The target is a DEAD/DEAH box helicase family protein from Alistipes, possibly a single domain of it: MENRLPENCILDKGITGCGATRLAITNDRSTLIAAPTVNLIKNKMQEHPDLLGVYGDVSNQEITDYLKTHDRWKIMATYDAVPRVVDVAGAEIYSKAFLLVDEYHRLLFDYSFRHSAIAGLLKQAPRFASKTFLSATPIEQEFLLDELQGIPQVKIIWPSAEPMQVRL

The starting design is a 63-residue minibinder: MSAEELRRKIEEADRELDELVEDVEADEDGNYTPADIAMIKAMVRHIKRHQRAMLRRAEEAEQ

The predicted pose of the binder on its target:
Amino acid sequence: MENRLPENCILDKGITGCGATRLAITNDRSTLIAAPTVNLIKNKMQEHPDLLGVYGDVSNQEITDYLKTHDRWKIMATYDAVPRVVDVAGAEIYSKAFLLVDEYHRLLFDYSFRHSAIAGLLKQAPRFASKTFLSATPIEQEFLLDELQGIPQVKIIWPSAEPMQVRL
Amino acid sequence: MSAEELRRKIEEADRELDELVEDVEADEDGNYTPADIAMIKAMVRHIKRHQRAMLRRAEEAEQ
């Protein structure tokens, strides 16, 4: 009965869908979800009234007001807005919230074109005590070669075992 | 975009990634554990591998 995603890993779920993201949005922890596009955020806001979407038009005051009125909060932000959410929320976010970086494969492939926007996220993500990087597509084996990564990856096999497995 | 333009973007991105790692390793404010730094470095290696693969494909396509 998992109400939480595996932590501090890259999770390759193997099939498309919103199961892992839906779990992050609906479970009992305060959660920041980093997403690649505004359209993805807007779609999730339609399904989840308690989700605050944060992208370029959303003011810091809107974030502040939302945080003041929610003990358990759910924020979904574009990659480039993550540092701003952290600035508004303050350093307690790192111990209080779970971070999900959605569509991690796009972060990897987009860096050359959006490096300043993504660099801020790279500096923020490790500081969260609980975080997961979610990929909807398999990470190709050539990107997992040990000599290029320098650290072992955590291998996690879901107890319900169908399509969501994390491998080293 | 041409392979030459992509190469310039990747070289700029590589310098920024190296600066990011230096800043994090210096850790002037005490914000990072050794595990955090290792994770940042692994992510940087992943990005650099993707960049090199993209450039290789762009160069091959121009032949």

The site is mostly helical. The binder's first helix lies along target Y111, F113, H115, A119, L122 and K123, and the following loop reaches target R127. Its second helix runs from target P126, K131 and F133 past Y104 to L108, F109 and F143. All structures and binding effects described here are computed, not measured. Each design modifies the best one so far, the incumbent, and changes are always in the binder.

The first design changes L to I at position 20, and its predicted binding is worse than the start's. In the first helix, L20 rests against target A119, L122 and K123. With isoleucine, the binder cannot be placed reliably. The two side chains are alike in size and hydrophobicity, so branching close to the backbone may be the difficulty. Leucine stays.

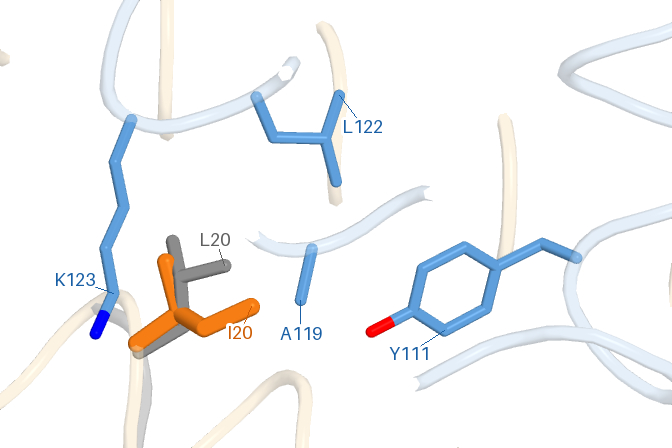
L to I at position 20, with the old side chain gray, the new one orange, and target Y111, A119, L122 and K123 blue. Throughout, dashed lines are the polar contacts of just the one model drawn; only those that persist from model to model count as bonds in the text.

Changing H to Q at position 46 makes, by the model's reckoning, a stronger binder. In the second helix, H46 hydrogen-bonds to target Y104 and touches L108. Glutamine keeps both contacts, reaches target F143, L145 and L148, and hydrogen-bonds to the F143 backbone. Its flexible amide may fit this largely hydrophobic patch better than a rigid ring. Nearby, binder R45 gains a salt bridge to target E147, while some packing elsewhere is lost. This design becomes the incumbent.

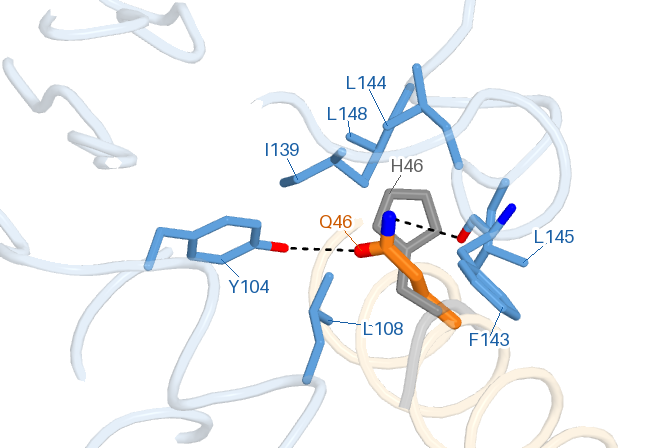
H to Q at position 46, among target Y104, L108, F143, L145 and L148.

N to I at position 31 is expected to leave binding about as tight as before. The loop asparagine lies against target R127 and hydrogen-bonds to it through the binder backbone. Isoleucine keeps the contact without the bond, while binder M43 gains packing against target P126 and F133, perhaps compensating. The change is not kept.

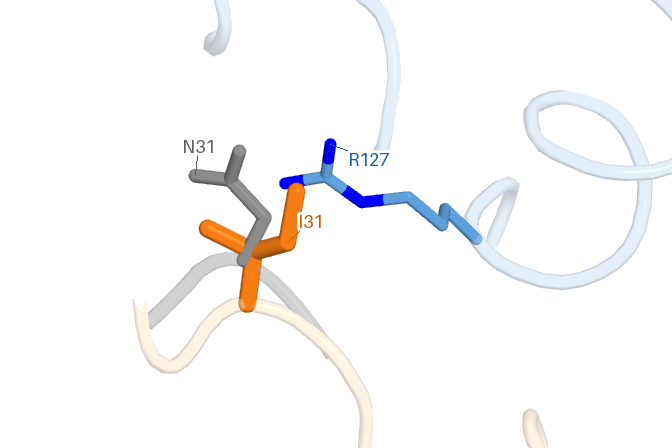
N to I at position 31, beside target R127.

With A to Q at position 42, predicted affinity goes down. This second-helix alanine touches target E147 and L148, whereas glutamine touches E147 and I151. Binder R49 also shifts from target L145 to F143, and binder M43 regains target F133. These exchanges do not clearly explain the decline. The incumbent stands.

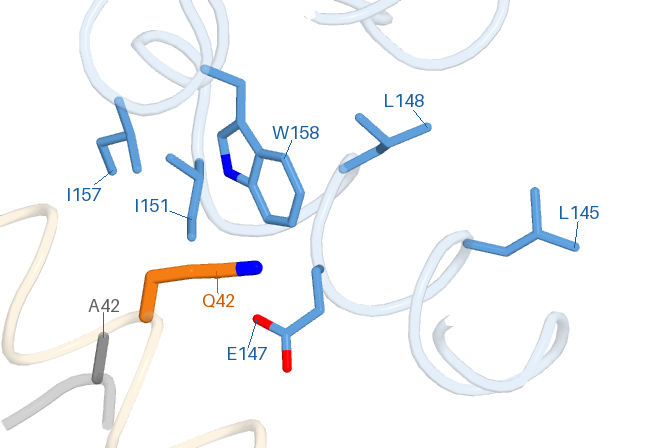
A to Q at position 42, near target L145, E147, L148 and I151.

The computed affinity with H to A at position 50 exceeds the incumbent's. Histidine, in the second helix, meets target L108, F109 and F143; alanine retains L108 and F109. Binder Q51 gains a hydrogen bond to the target L108 backbone, and binder I47 and M43 gain contacts with target L107 and F133, respectively. Removing a bulky polar ring plausibly lets the helix settle against this hydrophobic surface. A50 is carried forward with Q46.

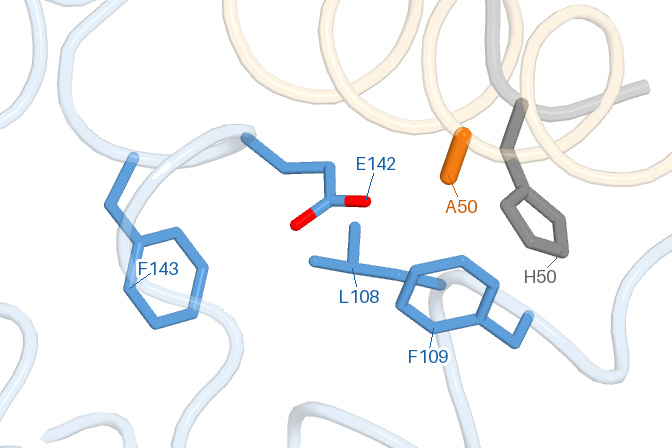
H to A at position 50, facing target L108, F109, E142 and F143.

For predicted binding, N to E at position 31 is neutral. Glutamate preserves the contacts with target R127 and adds a salt bridge to it. However, binder Y32 and Q51 lose hydrogen bonds to the target backbone at K123 and F109, and binder M39 leaves target I151. These losses may cancel the gain, and N31 stays.

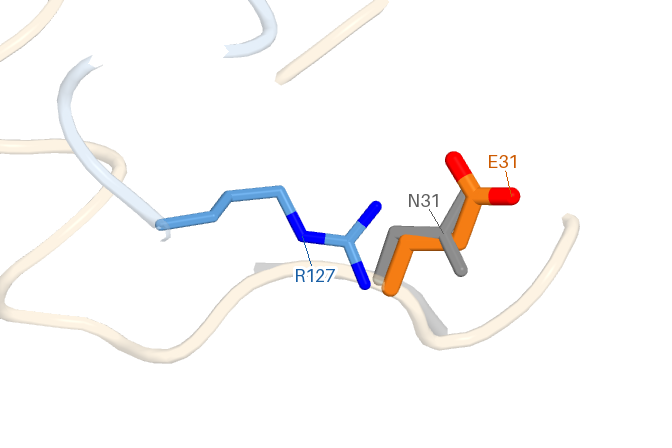
N to E at position 31, beside target R127.

A design combining N to Y at position 31 with A to K at position 42 is predicted to be about equivalent to the incumbent. Tyrosine keeps asparagine's contacts with target R127, and lysine touches target I151 as alanine does. Neither larger side chain finds a new partner, and neither is kept.

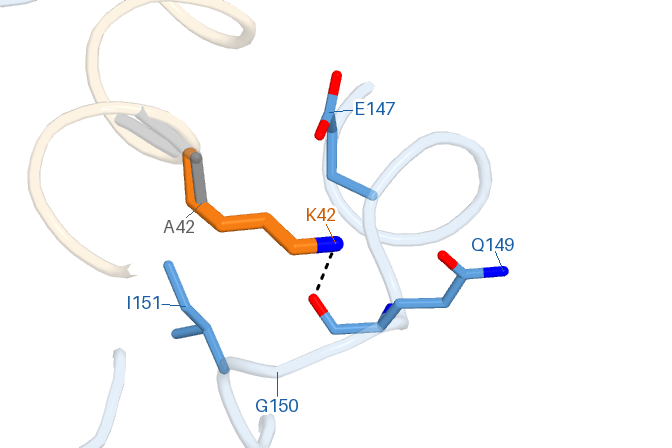
A to K at position 42, near target E147, Q149, G150 and I151.

Together, Q to E at position 46 and Q to F at position 51 give a far weaker binder in the model. In the incumbent, Q46 hydrogen-bonds to target Y104, while Q51, further along the second helix, bonds to target S112 and the backbone of L108 and F109. The variant has no dependable placement. Glutamate brings charge near target leucines, and a phenylalanine side chain cannot replace those hydrogen bonds, so either or both could be responsible. Both are dropped.

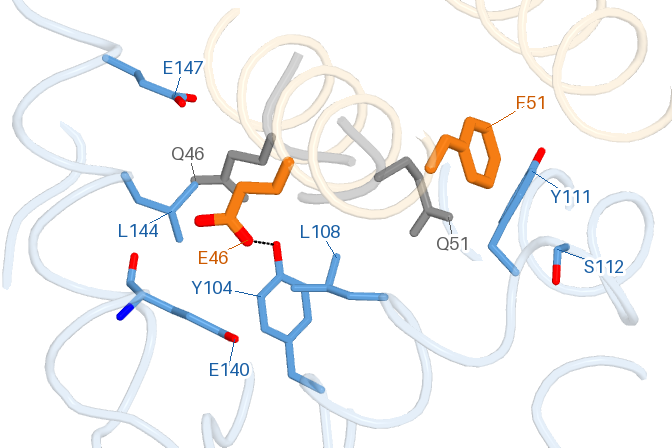
Q to E at position 46 and Q to F at position 51, with target Y104, L108, Y111 and S112.

L to Y at position 20 is expected to make binding much looser. Leucine's fit against target A119, L122 and K123 gives way to an uncertain complex. Tyrosine is probably too bulky, and taken with isoleucine, it suggests that this spot is sensitive to shape. Leucine remains.

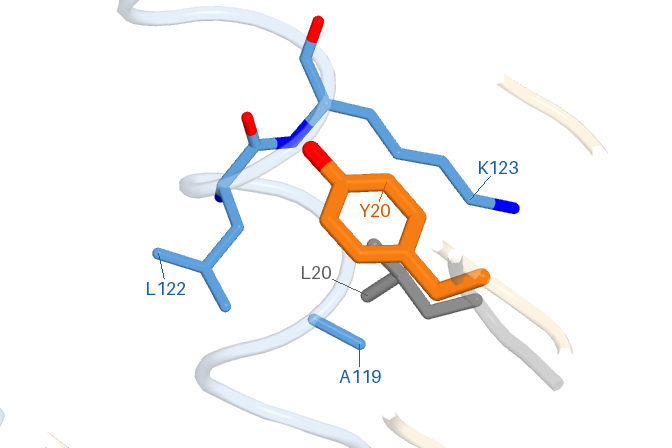
L to Y at position 20, against target A119, L122 and K123.

With D to Q at position 23, predicted affinity stays roughly level. This first-helix aspartate only grazes target K123, whereas glutamine hydrogen-bonds to it. Such a bond may gain little where water can serve both partners. The incumbent is unchanged.

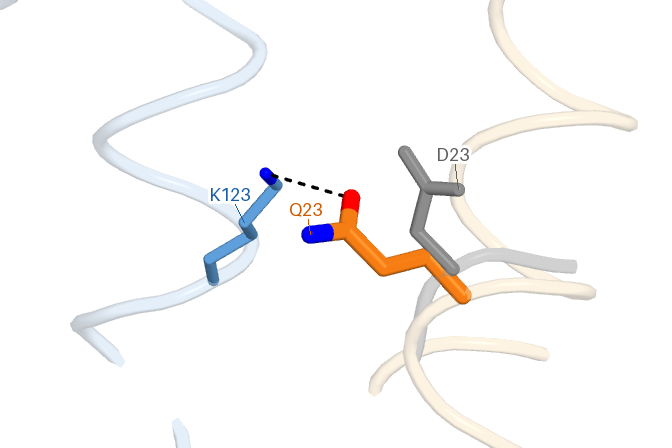
D to Q at position 23, beside target K123.

The modelled affinity with L to Y at position 20 and R to K at position 45 trails the incumbent's by a wide margin. Beforehand, L20 contacts target A119, L122 and K123, and R45 in the second helix just brushes target E147. Afterwards, no trustworthy arrangement emerges. Tyrosine alone already produces a large predicted loss, and lysine does not rescue it. Neither is kept.

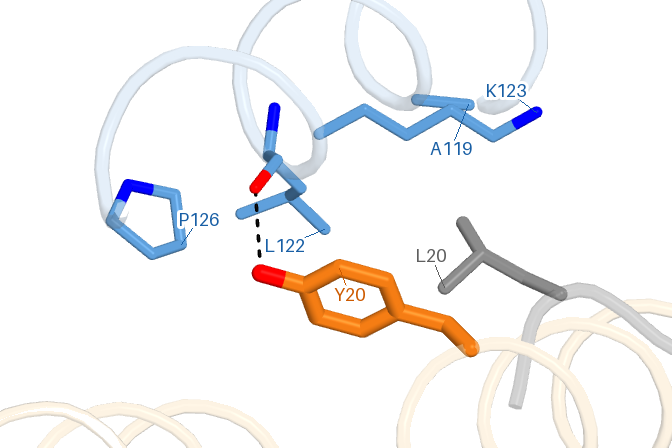
L to Y at position 20, with target A119, L122, K123 and P126.

N to Q at position 31 is neutral for computed binding. The longer amide keeps the contacts with target R127 and adds a hydrogen bond to it, but binder Y32 loses its bond to the target K123 backbone. This looks like an even trade, and asparagine stays.

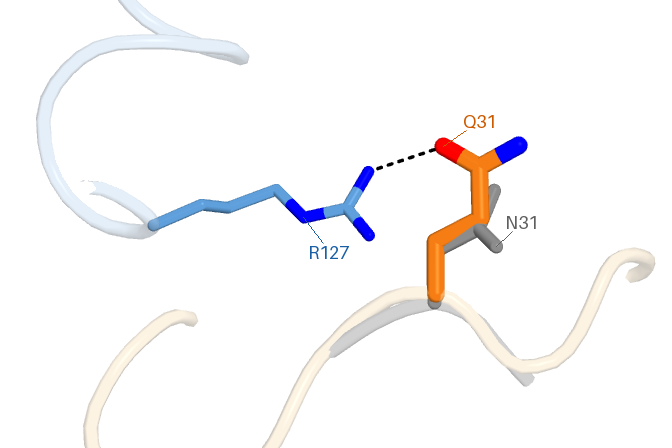
N to Q at position 31 beside target R127, with the old binder overlaid on the new pose.

Pairing I to L at position 40 with A to Q at position 42 gives better predicted binding than the incumbent. In the second helix, I40 touches target P126, whereas leucine meets target L122, a hydrophobic partner it shares with binder L20. Position 42 gives up target I151 and has no lasting contact. Leucine is the tempting explanation, but it is not tested alone, and the earlier Q42 design still had H50, so the credit belongs to the pair. Both changes are carried forward.

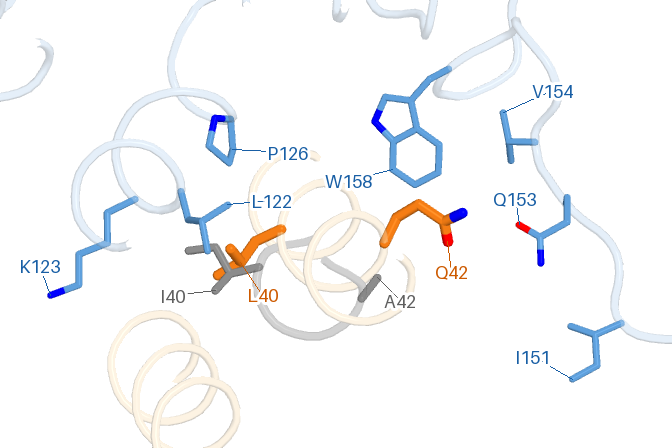
I to L at position 40 and A to Q at position 42, with target L122, K123, P126 and I151.

M to Q at position 39 is expected to leave the binder holding about as tightly. This second-helix methionine lies against target P126, K131 and F133. Glutamine loses F133 but adds a hydrogen bond to K131, while binder Q51 loses its bond to the target S112 backbone. The gain and losses seem to balance, and methionine stays.

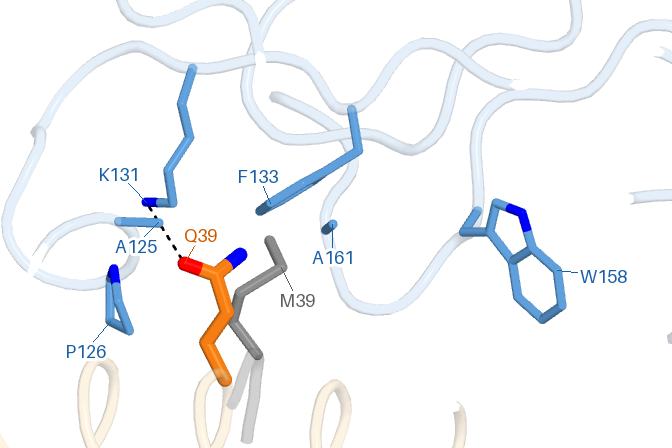
M to Q at position 39, near target P126, K131 and F133.

With Q to N at position 51, predicted affinity falls. Glutamine hydrogen-bonds to the target backbone at L108, F109 and S112, and to the S112 side chain. Asparagine keeps only the side-chain bond. It carries the same amide on a chain one carbon shorter, which points to reach as the problem. Q51 is retained.

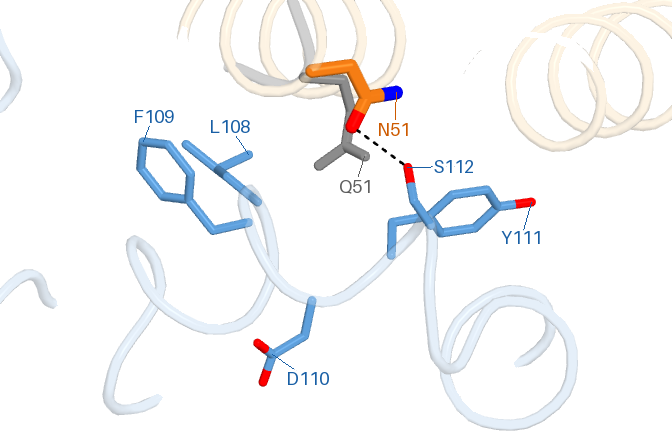
Q to N at position 51, with target L108, F109 and S112.

The computed affinity with D to E at position 23 roughly equals the incumbent's. Aspartate has no persistent target contact here. The longer glutamate forms a salt bridge with target K123, but binder L20 loses touch with target A119. As with glutamine, engaging this lysine brings no evident benefit, and the change is set aside.

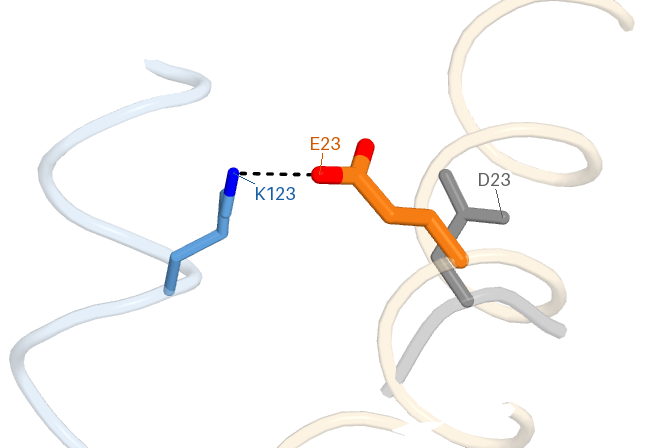
D to E at position 23, beside target K123.

The best design overall carries I to L at position 40, A to Q at position 42, H to Q at position 46 and H to A at position 50. Its interface is modelled with confidence, and it is predicted to bind far better than the start: MSAEELRRKIEEADRELDELVEDVEADEDGNYTPADIAMLKQMVRQIKRAQRAMLRRAEEAEQ

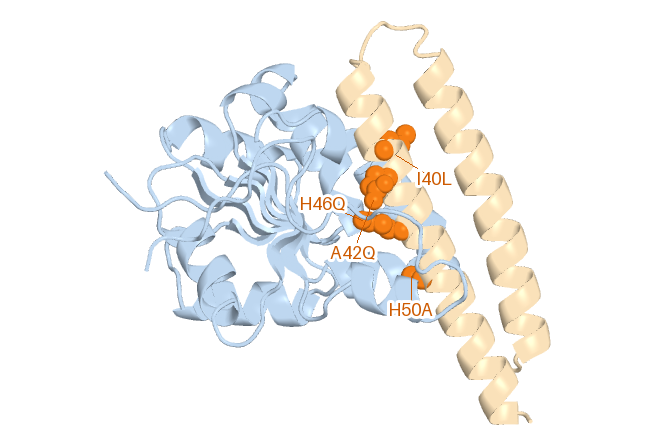
The final complex, with the target pale blue, the binder pale orange and the side chains that differ from the start as orange spheres.

Against this target, the predictions favor a hydrophobic core with well-placed amides beside it. Binder L20, L40, M43 and I47 gather around target L122, and position 20 prefers leucine to isoleucine or tyrosine. Glutamine suits position 46, where it bonds to target Y104, and position 51, where it reaches the target backbone. A small alanine suits position 50, against target L108 and F109. L40 and Q42 are supported only as a pair. The predictions argue against reshaping position 20, shortening Q51, or combining E46 with F51, and they offer little reward for extra polar bonds from binder positions 23, 31 and 39 to target K123, R127 and K131.